Substitutions in a minibinder against a Spirochaetota nucleotidyl transferase domain

The target is a polymerase nucleotidyl transferase domain-containing protein from Spirochaetota.

Target sequence: MDPAVSYFSTLLRKKLSSNLKEVMLFGSRAREDHHEGSDYDFLIILDRKNKDIIKLIREIEIDFLNKYDTVSASIIYDESEWEKRKTFPIGINILREGKKI

Starting binder sequence: NERIRRRYRKLRGQVRLLATILQENGVFESEDEIEVEIKDEYEEIKDAFDEIAEEYADGQLDDDLGEKIEALIERTKALLRFVARELLRR

Computed backbone of the complex, before any changes:
Amino acid sequence: MDPAVSYFSTLLRKKLSSNLKEVMLFGSRAREDHHEGSDYDFLIILDRKNKDIIKLIREIEIDFLNKYDTVSASIIYDESEWEKRKTFPIGINILREGKKI
Amino acid sequence: NERIRRRYRKLRGQVRLLATILQENGVFESEDEIEVEIKDEYEEIKDAFDEIAEEYADGQLDDDLGEKIEALIERTKALLRFVARELLRR
Repeated sequence: MDPAVSYFSTLLRKKLSSNLKEVMLFGSRAREDHHEGSDYDFLIILDRKNKDIIKLIREIEIDFLNKYDTVSASIIYDESEWEKRKTFPIGINILREGKKI
Repeated sequence: NERIRRRYRKLRGQVRLLATILQENGVFESEDEIEVEIKDEYEEIKDAFDEIAEEYADGQLDDDLGEKIEALIERTKALLRFVARELLRR
């Protein structure tokens, strides 16, 4: 597994614990058709979404950028939002190409 | 120059992340002294980034543009660290 993906996933699980329901990689990195320096696209599914949890995720994204010199872009949903988004183009693409990490 | 393109994409991502955090934390509507300082620095960074983006789109990827990109990366990184300390971690 890509060390950057491992780092992001491990840090999310550590900081969010049971509130983290799922984290998936999608986009060009999941399809393996990316360029060097391409963004990392993550989907984060939470049990509860609130301001404090969002702040933790943003801190992790800053740490990721500083450590890997590459941008991570996260889509953050709670479970009910994800159920609705699954039927939209973005959700269909993630379900087709995404990788659980 | 592939290095300049890679560094430009990093800068663009930094500016986008910064804007996202400031929006989520109500900074653009805030009257708090520290948050006003953050907003003002962001606006200077955004203006500098918009100039870089125009030069980048024109396709003249020379050393001068590369230097501008690197300087703004460092300035944006410094603001991101300040924002993390003042808005995210407390």

None of these binders has been made or assayed, so every structure and binding effect described is a prediction.

Q: What does Leu88His, near the end of the binder's third helix, do to the starting design?

A: Predicted binding is greatly reduced relative to the reference, meaning the best design so far. Leu88 rests against target Lys55, Arg58 and Glu59, whereas the histidine variant has no reliable bound structure. These charged side chains have hydrocarbon stems, which probably suit leucine better than a polar ring.

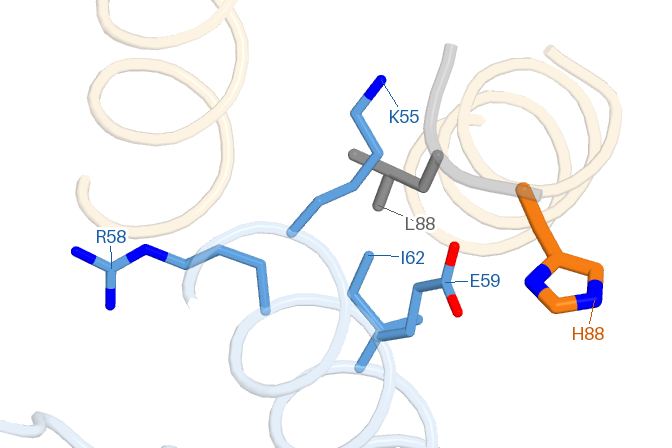
Leu88His beside target Lys55, Arg58, Glu59 and Ile62, with the old side chain gray, the new one orange and target residues blue. Each close-up shows one of several predicted models, with close polar atoms joined by dashes; the description keeps to bonds found in a majority of the models.

Q: How does Leu88Tyr fare at the same position?

A: It ranks far lower, and again the binder cannot be placed with confidence. Tyrosine offers more nonpolar surface than histidine, so the site may need leucine's branched shape as well as its greasiness. Leu88 stays.

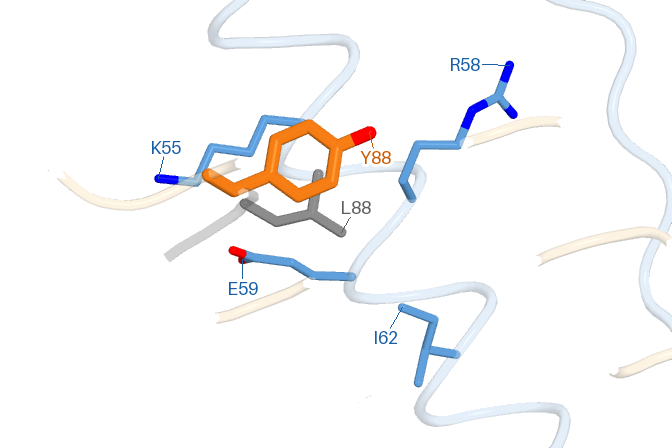
Leu88Tyr beside target Lys55, Arg58, Glu59 and Ile62.

Q: What about Glu67Asp, earlier in the binder's third helix?

A: Predicted binding is essentially unchanged. Neither acid makes lasting contact with the target, so shortening the side chain presumably has little to disturb. The reference keeps Glu67.

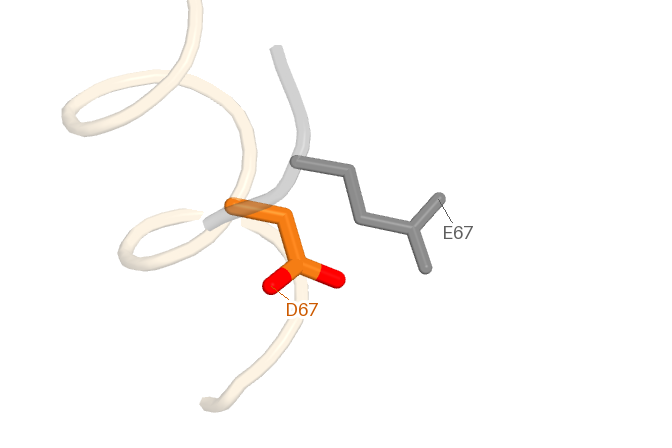
Glu67Asp, with no target residue near enough to be drawn.

Q: What happens with Arg6Tyr, Arg7Tyr and Glu24Tyr together in the binder's first helix?

A: The calculation disfavors the set, and it is dropped. Tyr6 lies against target Glu36 and Gly37, where Arg6 only grazes Gly37, and binder Gln14 gains contact with target Val71. However, Tyr7 loses the salt bridge to target Asp69, and Tyr24 trades the one to target Arg58 for packing on Ile54. The added packing may not repay the lost charge pairs, though no single substitution can be blamed.

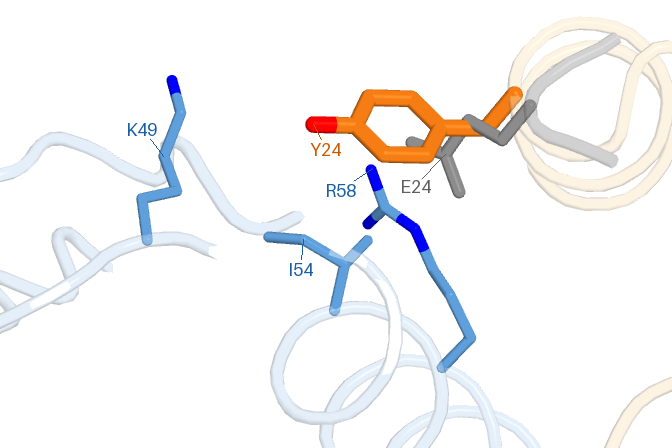
Glu24Tyr beside target Lys49, Ile54 and Arg58.

Q: What is the effect of Ala84Pro in the binder's third helix?

A: It is computed to be unfavorable. Both residues touch target Ile62, so the contacts offer no explanation. Proline lacks the backbone NH needed for helical hydrogen bonding and may distort this helix. Ala84 is retained.

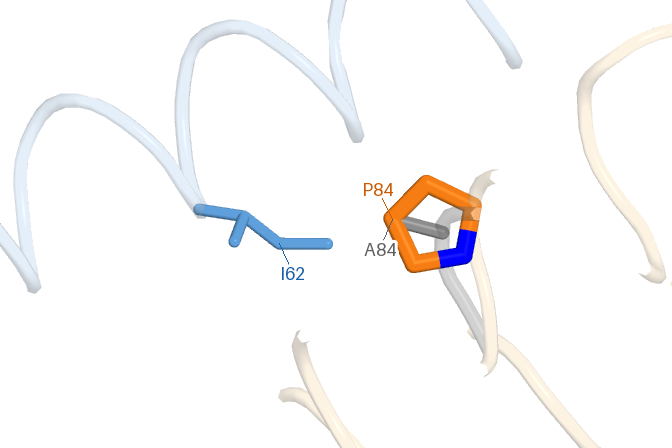
Ala84Pro beside target Ile62.

Q: How does Lys10Leu, in the binder's first helix, compare?

A: Predicted binding is greatly improved. Lys10 lies against target Asp69 and forms a salt bridge with it. Leucine gives up the charge pair but packs more broadly, across target Leu65, Asp69 and Thr70. Covering this patch is probably worth more than an exposed salt bridge, for which water competes. This variant becomes the reference.

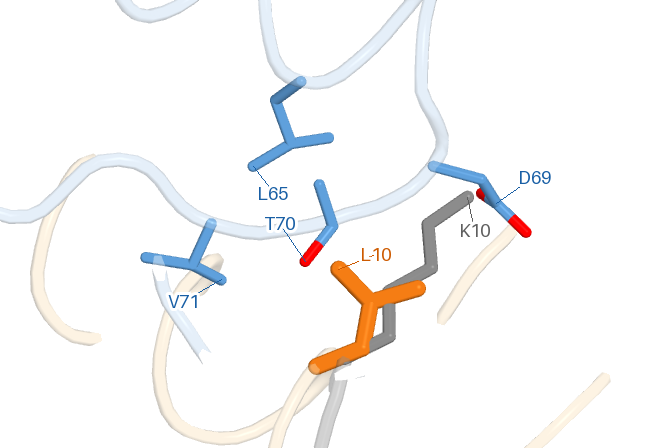
Lys10Leu beside target Leu65, Asp69, Thr70 and Val71.

Q: What comes of combining Glu24Ile in the binder's first helix with Leu87Lys and Leu88Phe in its third?

A: The combination ranks far below the reference and is discarded. Beforehand, Glu24 pairs with target Arg58, Leu87 brushes Lys55, and Leu88 covers Lys55, Arg58 and Glu59. Afterwards, no trustworthy complex emerges. This fits the earlier trouble with rings at position 88, but the other substitutions could contribute.

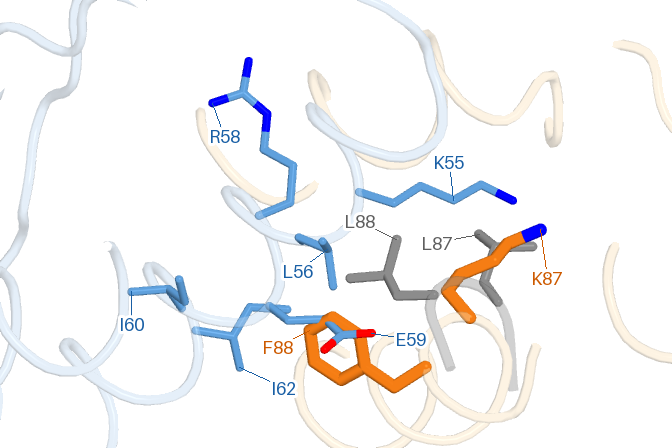
Leu88Phe and Leu87Lys near target Lys55, Arg58, Glu59 and Ile62, with the variant superimposed on the earlier design's pose.

Q: And Leu80Met, Leu88Asn and Arg89Lys, in the binder's third helix and tail?

A: The calculation strongly disfavors them, so the reference stands. Met80 preserves the contact with target Ile62. Small, polar Asn88 only skims target Glu59, giving up leucine's packing, while Lys89 keeps neither of arginine's salt bridges to target Glu59 and Asp63. This end of the binder seems to lose its grip, though the round cannot apportion the loss.

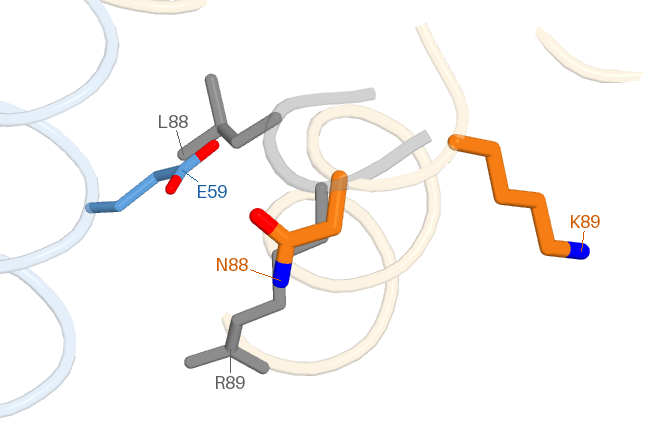
Leu88Asn and Arg89Lys near target Glu59, with the old binder superimposed on the new pose.

Q: What does Arg81Asn do in the binder's third helix?

A: It ranks higher and becomes the reference. Arg81 hardly reaches target Asn66, whereas Asn81 hydrogen bonds to it. A short amide, able both to donate and to accept hydrogen bonds, plausibly matches this neutral partner better. Packing also shifts: binder Ala84 settles on target Ile62, while binder Leu10 and Leu17 lose contact with target Leu65 and Ile62, respectively.

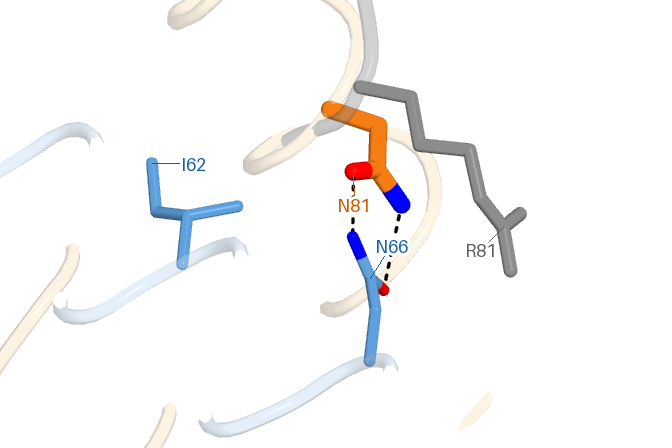
Arg81Asn beside target Ile62 and Asn66.

Q: What follows from Arg6Gly and Gly13Ser in the binder's first helix, plus Ala84Lys in its third?

A: Predicted binding is improved, and all three are carried forward. Gly6 loses most of arginine's contact with target Glu36 and Gly37, while binder Arg9 now lies against target His35 and Gly37. Ser13 hydrogen bonds to target Asp39 and packs against Val71, which glycine scarcely touches. Lys84 keeps the contact with target Ile62, extends to Glu59 and forms a salt bridge with Asp63.

Meanwhile, binder Arg89 loses its bridge to Asp63, and binder Leu17 leaves target Glu61. A hydroxyl and a positive charge both suit these acidic surroundings, but the gain belongs to the set as a whole.

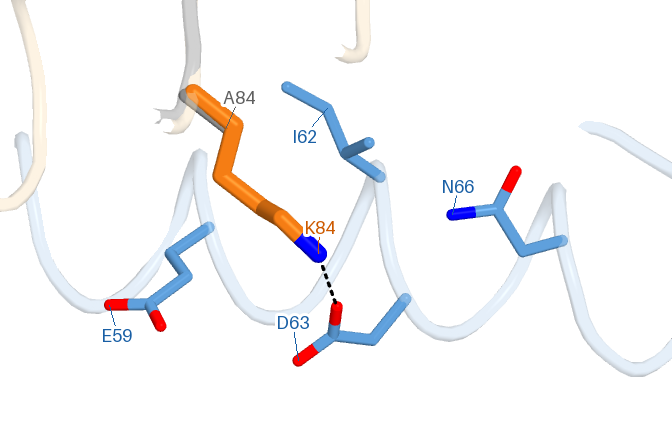
Ala84Lys beside target Glu59, Ile62, Asp63 and Asn66.

Q: What is the result of Arg7Gly in the binder's first helix?

A: The ranking hardly moves, although the salt bridge to target Asp69 disappears and glycine puts nothing in its place. That pair appears dispensable here, perhaps because binder Lys77 also pairs with Asp69. The reference keeps Arg7.

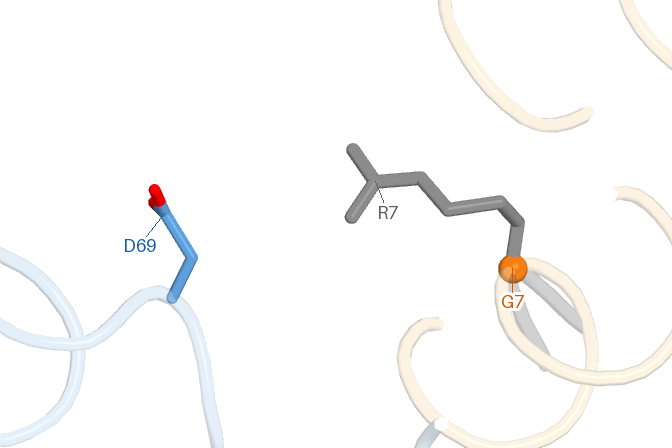
Arg7Gly beside target Asp69.

Q: How do Glu2Asp and Gly6Ala in the binder's first helix fare alongside Leu80Pro in its third?

A: Together they are computed to be unfavorable and are not kept. Asp2 loses a faint contact with target Glu36, which Ala6 touches more fully than glycine does. Binder Arg9 leaves target Gly37, and binder Leu17 regains target Glu61. Pro80 still meets target Ile62, but a proline within the helix is a likely suspect, though it is not tested alone.

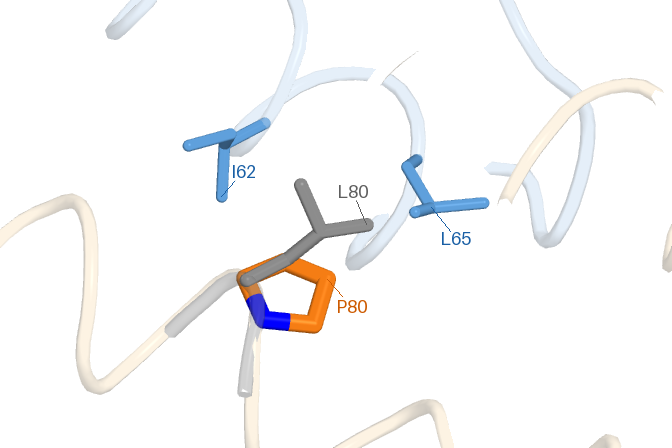
Leu80Pro beside target Ile62 and Leu65.

Q: What about Glu2Ala, at the start of the binder's first helix?

A: Predicted binding stays about level. Glu2 only grazes target Glu36, and alanine makes no persistent contact, suggesting that this position is peripheral. The substitution is not adopted.

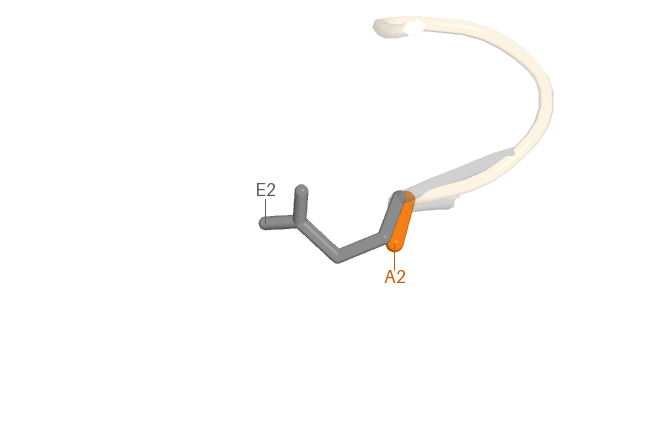
Glu2Ala, with no target residue close enough to appear.

Q: How does the design respond to Gln14Ala in its first helix?

A: It ranks about the same, so Gln14 stays. Glutamine leans on target Leu65, whereas alanine only brushes Leu65 and Val71. New contacts from binder Lys77 to target Leu65 and binder Leu17 to target Glu61 may compensate.

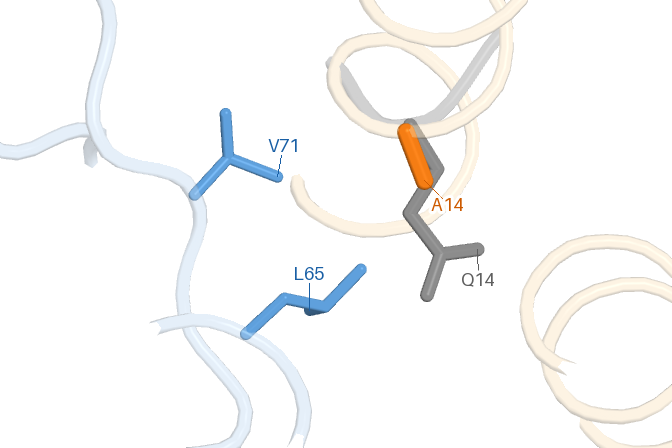
Gln14Ala beside target Leu65 and Val71.

Q: And Ile21Val, further along that helix?

A: The calculation has no clear preference. Ile21 spans target Arg58 and Ile62, while the shorter valine reaches only Arg58. The loss may matter little because binder Leu80 and Lys84 also cover Ile62. Ile21 remains in the reference.

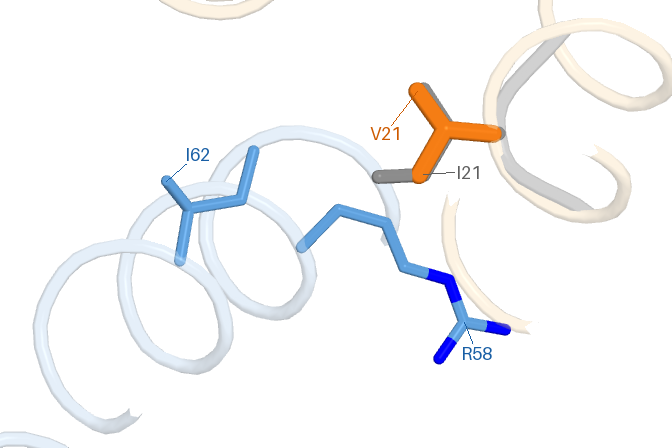
Ile21Val beside target Arg58 and Ile62.

Q: What does Ser13Arg do in the binder's first helix?

A: Predicted binding is reduced. Arginine replaces serine's hydrogen bond to target Asp39 with a salt bridge and still touches Val71, and binder Leu17 regains target Glu61. But binder Arg9 loses its packing on target His35 and Gly37 and its hydrogen bond to the Glu36 backbone. The bulky newcomer may crowd or repel Arg9, costing more than it gains. Ser13 is kept.

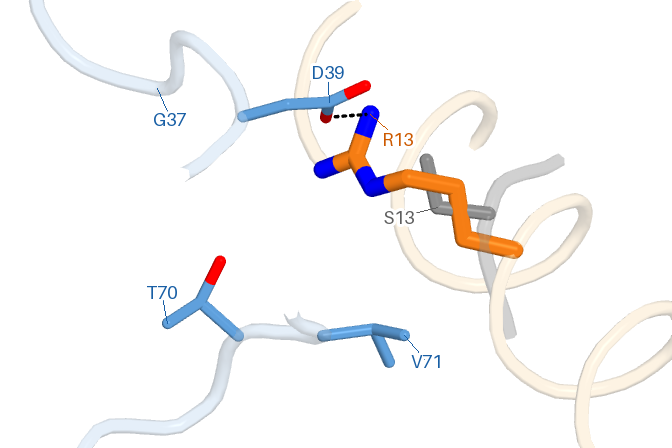
Ser13Arg beside target Gly37, Asp39, Thr70 and Val71.

Q: How does Glu24Trp, in the same helix, turn out?

A: It ranks lower and is set aside. Glutamate's salt bridge to target Arg58 vanishes, and tryptophan finds no stable contact. Binder Arg89 also loses its bridge to target Glu59, although binder Leu17 picks up target Glu61. Both earlier rounds replacing Glu24 also rank lower, consistent with a preference for an acid here.

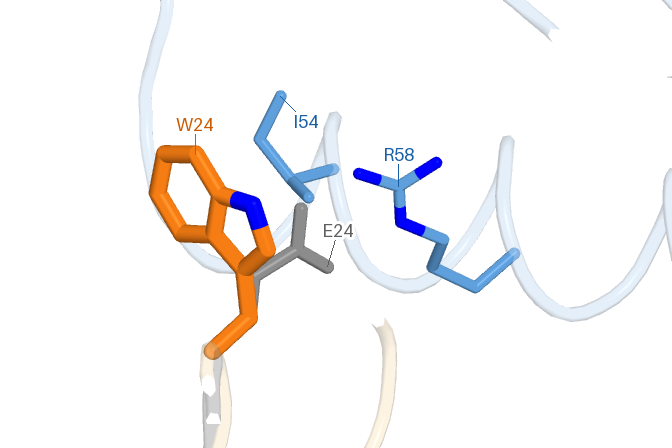
Glu24Trp beside target Ile54 and Arg58.

Q: What does Lys77Arg change in the binder's third helix?

A: Predicted binding is effectively unchanged. Either side chain forms a salt bridge with target Asp69, so the two seem interchangeable. The reference keeps Lys77.

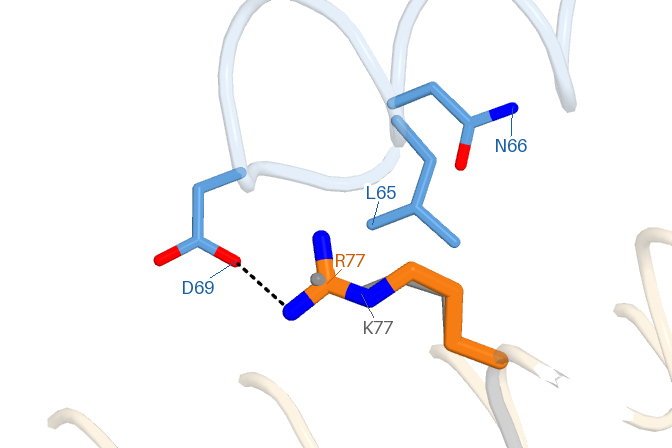
Lys77Arg beside target Leu65, Asn66 and Asp69.

Q: Which design ranks highest overall?

A: The one carrying Arg6Gly, Lys10Leu, Gly13Ser, Arg81Asn and Ala84Lys. Its predicted binding is greatly improved over the start, and its interface is modelled with confidence.

Final binder sequence: NERIRGRYRLLRSQVRLLATILQENGVFESEDEIEVEIKDEYEEIKDAFDEIAEEYADGQLDDDLGEKIEALIERTKALLNFVKRELLRR

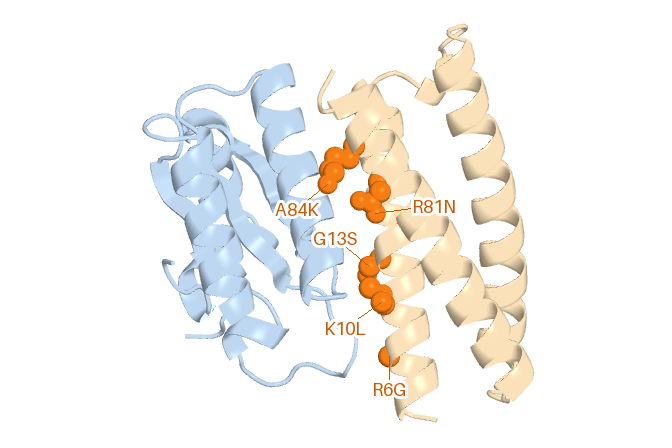
The whole final complex, with the target pale blue, the binder pale orange and side chains that differ from the start as orange spheres.

Q: What does this target want from a binder?

A: The predictions favor leucine at binder position 88, over target Lys55, Arg58 and Glu59, and at position 10, against target Asp69 and Thr70. Between these anchors, binder Ile21 and Leu80 supply nonpolar cover for target Ile62.

Around that packing, they favor matched polar partners: binder Asn81 for target Asn66, and binder Glu24 for target Arg58. Binder Ser13 at target Asp39 and Lys84 at target Asp63 belong to a favored set with Gly6. Binder Arg9 holds the target loop from His35 to Gly37, and binder Arg89 pairs with target Glu59, despite lying near the like charge of target Lys15.

The tested substitutions at binder positions 2, 7, 14, 21, 67 and 77 make little predicted difference. The calculations argue against rings or polar side chains at 88, proline within the third helix, loss of the acid at 24, and arginine at 13, where a new salt bridge comes at the expense of neighboring contacts.